# Minibinder variants against a YCII-related protein

The target was a YCII-related domain-containing protein from Actinomycetes.

Target sequence: MAYFAVRYTYSDDTAELDRVRPSHREFLASLTAGPLVASGPFVGAARPSALLLLRAGSGDEVTSALDADPFWAAGLIGERLVEEWNPIIGVFADN

Starting minibinder sequence: SNLSKKEAKEILEEITEKYGDNVRKFGKFRKFALEAAKEKSSENGIKAFDAFSKMFPDELREEGLSEKALEVLIKALEKAKEELIKAIEKLK

This is the structural model for those sequences.
């Protein structure tokens, strides 16, 4: 089990984003039964974007599960960056 | 090890009763995996379901689920994957 930081950068199609957003929020809520630790938008970002924090066995597990995100399935995420994150200090540290 | 069908069913019922919110959330994720199969591909939906069904037992282990109950849950999730594949085939 490791932590993964995922950055979403959304597409410019605000009409479709607004239409799909309720389903996207339900999807994220379903992930709290497993890997999703936290999710939220970046404040004041130049482009609409969000951080998702997950725990999983691999980055492949993260991307495979997130492929079911309605935003991803509809092509509304312009960039999805996934990086393993090692919280060695703070409330997430495993020590 | 080798639990009877009755014992396995009783354990699954206890999991559902004790971890009802997590089980309901997993059930909702199954719906999203099925929808991804419609919009992208059957393989994409199956991979999403399989990934989450590997992570779901780990979450319940952290919540205190015993190794005996985890074995039962993992077998039930393997059957749920087979059922998802059948459901995807009916969409075609």

All structures and changes in binding described here were predicted by computation, not measured.

## Helix 1 and the surface around target Phe27

The first design carried p.Phe32Leu in binder helix 1, and its predicted affinity was much lower than that of the starting sequence, which remained the reference. Phe32 had rested against target Glu26, Phe27 and Pro70; with leucine, the binder could not be placed reliably. Leucine is also hydrophobic, so the broad, flat ring probably mattered.

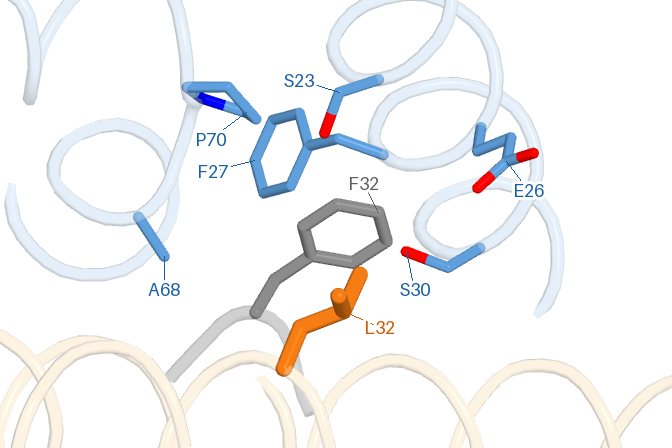
Binder p.Phe32Leu on the earlier pose near target Glu26, Phe27 and Pro70, with the old side chain gray, the new one orange and target residues blue. Only one of the repeated predictions is pictured each time, with dashes for its possible hydrogen bonds; only those that persist from model to model count as bonds in the text.

One turn away, p.Phe29Val was expected to make a much weaker binder. Phe29 had covered a nonpolar patch of target Phe27, Leu31, Ala65 and Ala68, and the variant had no dependable bound structure. A short, branched valine likely could not span that patch.

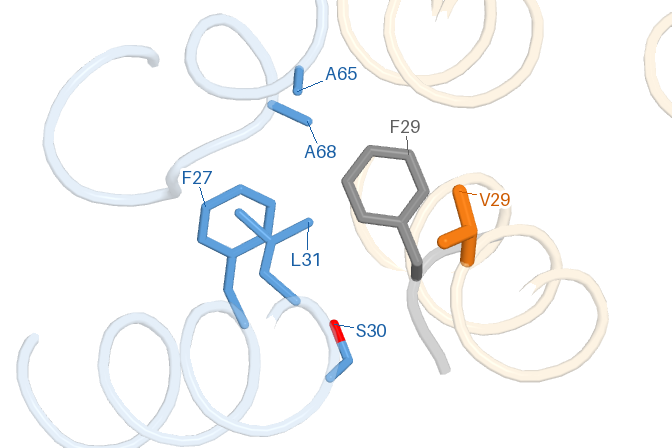
Binder p.Phe29Val beside target Phe27, Leu31, Ala65 and Ala68.

With p.Lys25Asn, also in helix 1, predicted affinity was lower. Asparagine kept the lysine's contacts with target Ser30 and Ala33 but lost its hydrogen bond to target Thr32, plausibly for lack of reach. Binder Met55 also lost contact with target Ala56.

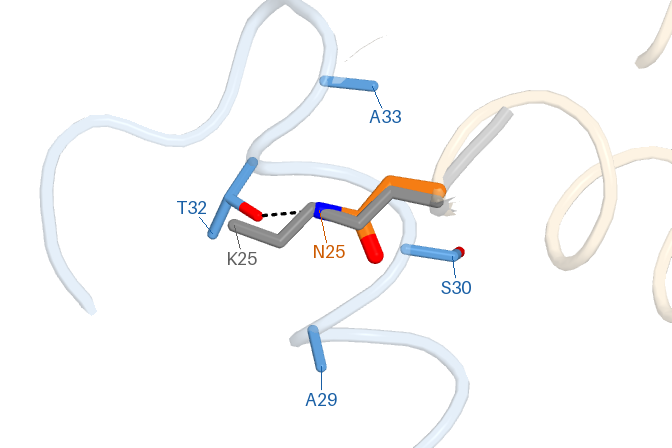
Binder p.Lys25Asn with target Ser30, Thr32 and Ala33.

The neighboring mutation p.Phe26Tyr gave a much lower predicted affinity. Binder Phe26 had only grazed target Ala33, yet adding a hydroxyl left no convincing complex. The contacts did not explain this, although the hydroxyl may have disturbed the binder's own packing.

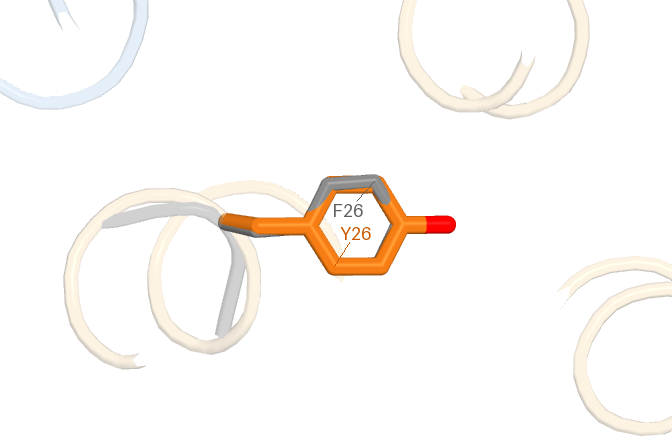
Binder p.Phe26Tyr on the earlier pose, with no target residue near enough to draw.

## Helix 2 and the target loop at Gly34 and Pro35

In helix 2, p.Ala51Leu produced what was expected to be a far weaker binder. Ala51 had sat against target Glu61, Ser64 and Ala65, whereas the leucine variant's placement was uncertain. The helices probably approached too closely here to admit a bulky side chain.

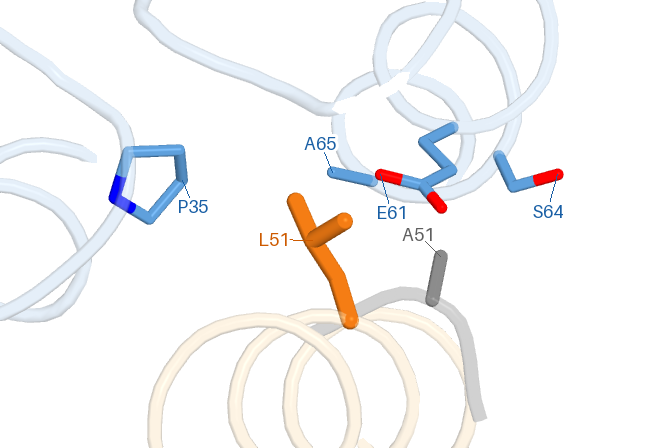
Binder p.Ala51Leu among target Pro35, Glu61, Ser64 and Ala65.

Farther along that helix, p.Glu59Phe gave a higher predicted affinity, and this design became the reference. Glutamate had contacted target Gly34; phenylalanine reached target Met1, Pro35 and Arg55 as well, while binder Phe52 lost its contact with Gly34. An aromatic ring can lie across a glycine-proline loop and along the carbon chains of methionine and arginine, which likely explained the gain.

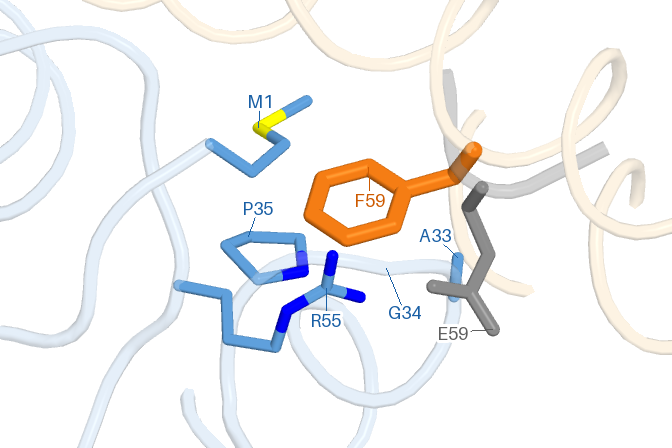
Binder p.Glu59Phe near target Met1, Gly34, Pro35 and Arg55.

The next design combined p.Phe32His in helix 1 with p.Phe52Asn and p.Phe59Lys in helix 2, and predicted affinity was far lower than for the Phe59 reference. His32 hydrogen-bonded to target Glu26 and kept Phe27 but lost Pro70. Asn52 retained target Leu31 without Pro35, and Lys59 exchanged the ring's contacts for target Ala33. Other contacts shifted too, with binder Phe29 leaving target Ala65 and binder Met55 leaving target Glu61. The loss of hydrophobic surface was a likely cause, but no single mutation could be blamed.

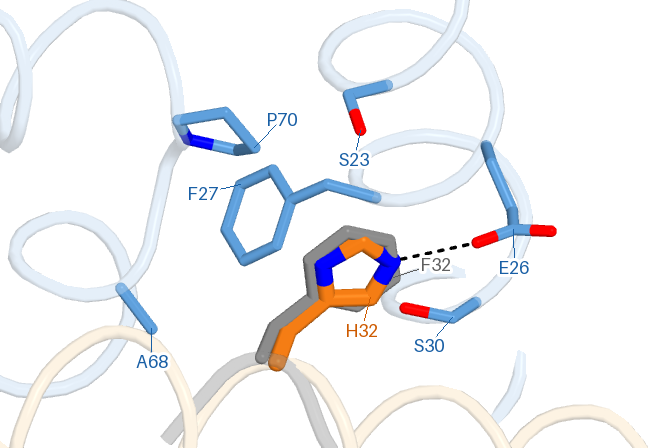
Binder p.Phe32His beside target Glu26, Phe27 and Pro70.

## The binder's charged contacts and their neighbors

Late in helix 1, p.Lys40Leu was expected to give a much weaker binder. In the reference, Lys40 lay against target Ala73; with leucine, no reliable arrangement emerged. Lysine's length or charge may have suited this edge, though so modest a contact hardly accounted for the size of the effect.

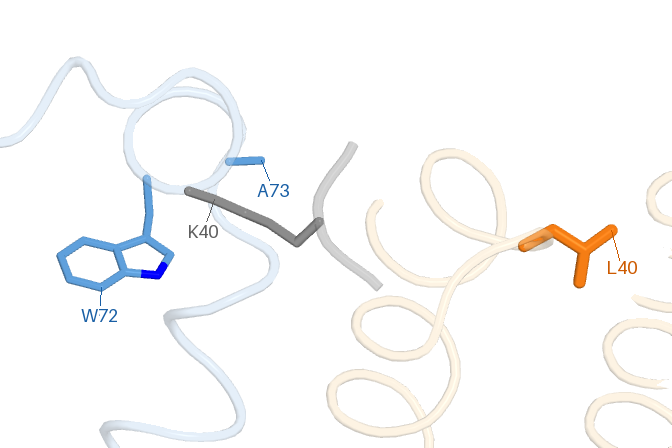
Binder p.Lys40Leu on the earlier pose, near target Trp72 and Ala73.

Together, p.Lys25Leu and p.Ala33Pro in helix 1 and p.Phe56Tyr in helix 2 made predicted affinity much lower. Lys25 had hydrogen-bonded to target Thr32, binder Ala33 had brushed target Ala68, and Phe56 had lightly touched target Ala33. The new complex was too uncertain to interpret. Leucine's side chain cannot make that hydrogen bond and proline tends to break helices, but the effects could not be separated.

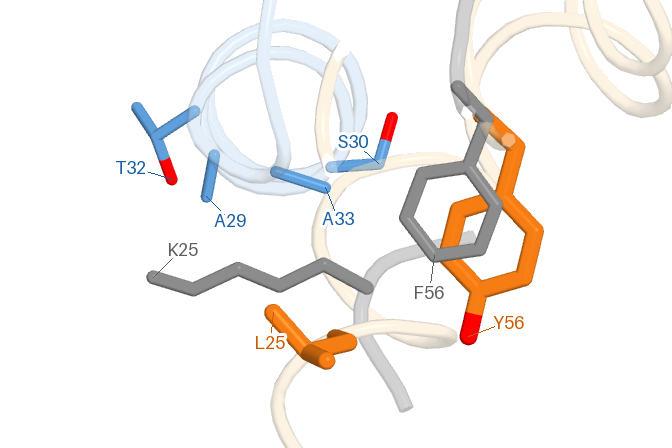
Binder p.Lys25Leu and p.Phe56Tyr on the earlier pose, with target Ser30, Thr32 and Ala33.

The design with p.Lys25Val alone was expected to be a far weaker binder. Valine still met target Ser30 and Ala33, but the bond to Thr32 was gone, and a new hydrogen bond from binder Asn22 to the target Ala33 backbone did not compensate. As with asparagine, this suggested a need for a long side chain with a polar tip.

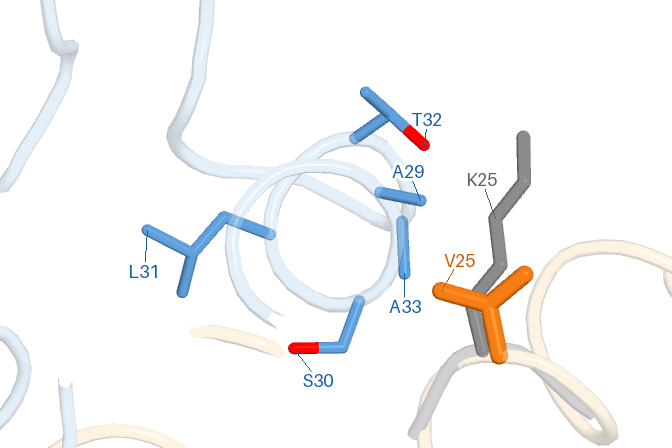
Binder p.Lys25Val alongside target Ser30, Thr32 and Ala33.

Combining p.Lys25Ser in helix 1 with p.Met55Gly and p.Phe59His in helix 2 gave a much lower predicted affinity. No trustworthy complex remained to show new contacts. Serine lacked lysine's reach toward target Thr32, glycine removed the side chain that had covered target Pro35, Ala56 and Glu61, and histidine offered the target loop a smaller, more polar ring. Any of these could have contributed.

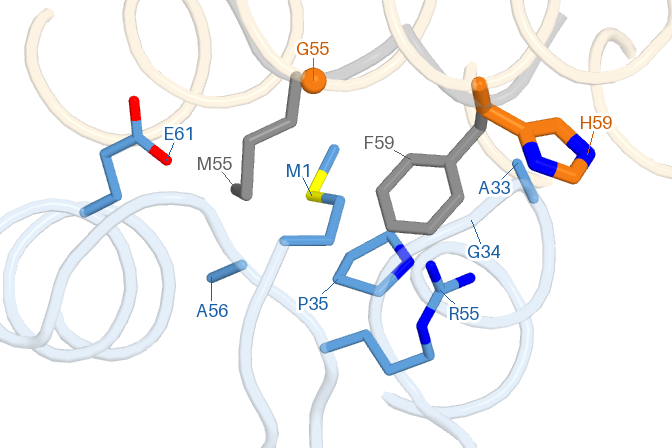
Binder p.Phe59His and p.Met55Gly on the earlier pose, near target Gly34, Pro35, Arg55, Ala56 and Glu61.

After the charge reversal p.Glu62Lys in helix 2, predicted affinity was lower. Glu62 had formed a salt bridge with target Arg55, and lysine put a positive charge beside that arginine, presumably turning attraction into repulsion. The reference still carried only p.Glu59Phe.

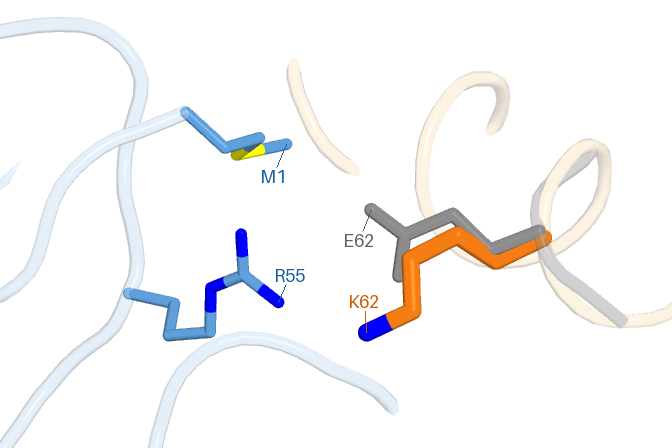
Binder p.Glu62Lys with target Met1 and Arg55.

## Helix 2 from target Asp67 to target Met1

Early in helix 2, p.Ala48Pro was expected to yield a much weaker binder. Proline touched target Ala68 just as alanine had, but binder Phe29 lost target Ala65, and binder Phe59 lost target Met1 and Pro35. Proline lacks the backbone hydrogen that a helix relies on, so these distant losses may have reflected a distorted helix.

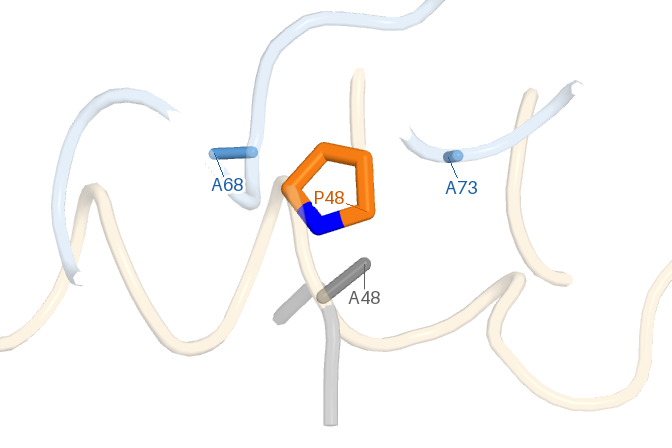
Binder p.Ala48Pro near target Ala68 and Ala73, with the old binder laid onto the new pose.

One turn earlier, p.Asn44Thr gave a higher predicted affinity and joined Phe59 in the reference. Asparagine had scarcely reached target Asp67, whereas threonine settled against it. Elsewhere, binder Asn22 gained a hydrogen bond to the target Ala33 backbone, and binder Lys31 gained a salt bridge with target Glu26. Binder Phe59 picked up target Ala33 while losing Met1 and Pro35, and binder Phe29 lost target Ala68. The benefit could have come from threonine's compact fit or from this wider adjustment.

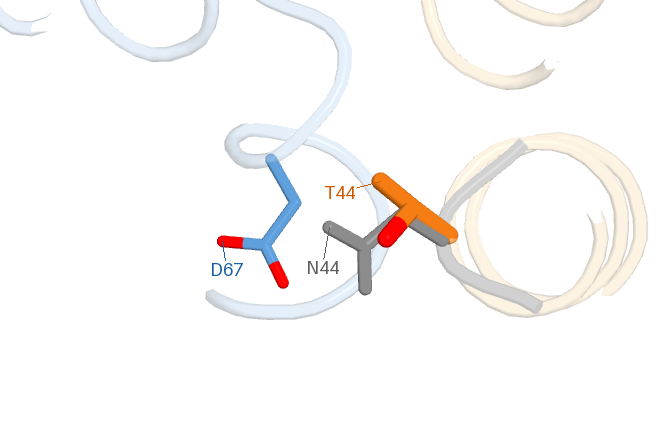
Binder p.Asn44Thr beside target Asp67.

A design with p.Lys28Asn in helix 1 and p.Phe52Met and p.Asp58Trp in helix 2 was expected to be a stronger binder, and all three mutations entered the reference. Binder position 28 only skimmed target Ser30 before and after. Met52 kept target Leu31 and Pro35 but gave up Ser30 and Ala33, while Trp58 contacted target Met1, as aspartate had. Binder Met55 gained target Met1, and binder Phe59 gained target Pro35 and Arg55. Meanwhile, binder Asn22 lost its hydrogen bond, and binder Ala51 lost target Ser64 and Ala65. More hydrophobic cover around target Met1 was a plausible explanation, though none of the mutations was tested alone.

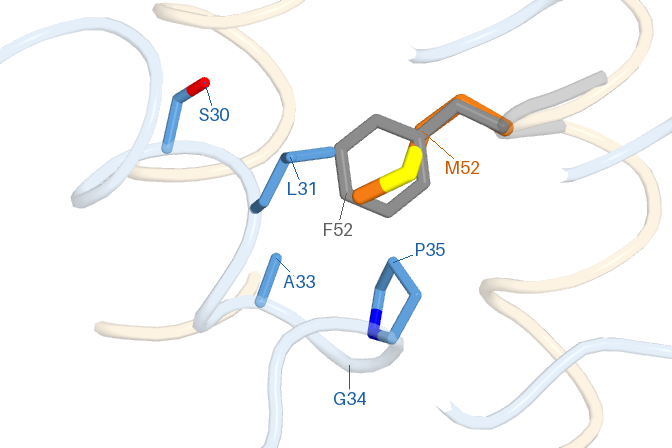
Binder p.Phe52Met among target Ser30, Leu31, Ala33 and Pro35.

On this background, p.Phe59Asp made predicted affinity far lower. The ring had lain across target Met1, Gly34, Pro35 and Arg55, and the aspartate variant found no well-defined position. Despite the nearby arginine, a short acid apparently could not replace broad packing, consistent with the earlier preference for phenylalanine over glutamate.

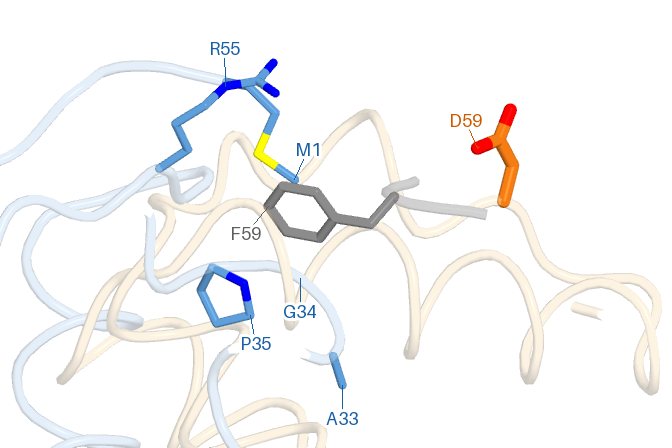
Binder p.Phe59Asp on the earlier pose, with target Met1, Gly34, Pro35 and Arg55.

The mutation p.Met52Glu was expected to give a much weaker binder. Methionine had pressed against target Leu31 and Pro35, which glutamate hardly touched, and binder Lys25 lost its packing against target Thr32. Since the two side chains are similar in length, placing a charge on a nonpolar surface was the likely cost.

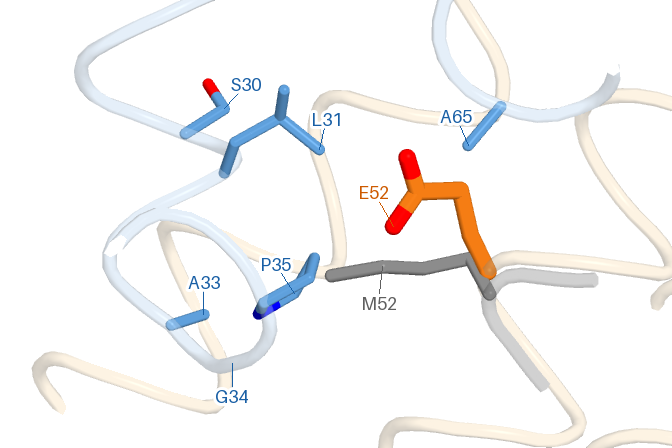
Binder p.Met52Glu near target Leu31, Gly34 and Pro35.

With p.Asn22Gln in helix 1 and p.Ala48Tyr and p.Met52Tyr in helix 2, predicted affinity was much lower. Asn22 had been in slight contact with target Ala33, as had Ala48 with target Ser64, Ala65 and Ala68, while Met52 had rested on target Leu31 and Pro35. The variant could not be positioned with confidence. Crowding by tyrosine at position 48 was one possibility, but the combination left the cause open.

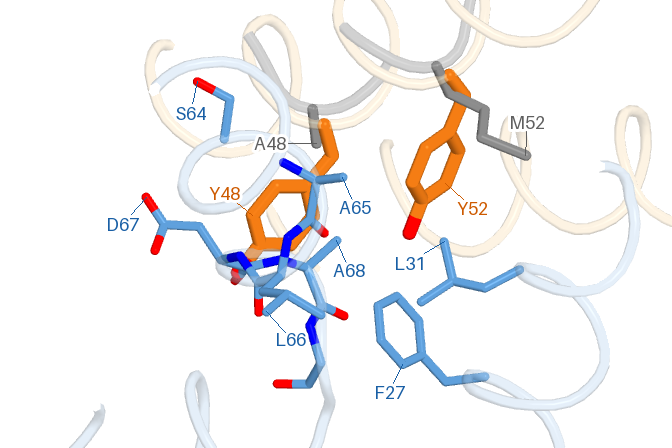
Binder p.Met52Tyr and p.Ala48Tyr on the earlier pose, near target Leu31, Ser64, Ala65 and Ala68.

## The whole interface

The best design carried p.Lys28Asn, p.Asn44Thr, p.Phe52Met, p.Asp58Trp and p.Glu59Phe. Its predicted affinity was far higher than that of the start, and its interface was modelled with confidence.

Final minibinder sequence: SNLSKKEAKEILEEITEKYGDNVRKFGNFRKFALEAAKEKSSETGIKAFDAMSKMFPWFLREEGLSEKALEVLIKALEKAKEELIKAIEKLK

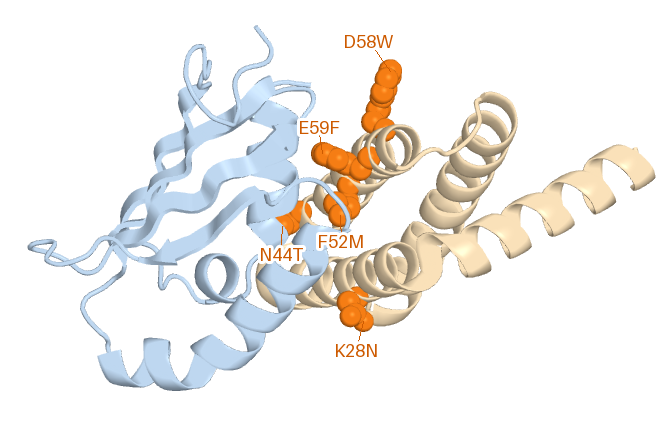
The final complex, with the target pale blue, the binder pale orange and side chains that differ from the start as orange spheres.

Against this target, the predictions favored two helices presenting a broad hydrophobic face. On binder helix 1, that meant aromatic rings at positions 29 and 32, around target Phe27. On helix 2, it meant nonpolar side chains such as methionine at 52 and 55, against target Pro35 and its surroundings, and phenylalanine at 59 over the same loop. Threonine was preferred to asparagine at 44, and tryptophan at 58 had support only as part of a combination. Around this face, the predictions favored binder Lys25 reaching target Thr32, binder Lys40 beside target Ala73, and binder Glu62 paired with target Arg55.

In the binder, they argued against shrinking the rings at 29 and 32, shortening either lysine, placing acids at 52 or 59, and reversing the charge at 62. They also favored keeping Ala51 small, avoiding proline at 48, and retaining Phe26 even though it made little contact with the target.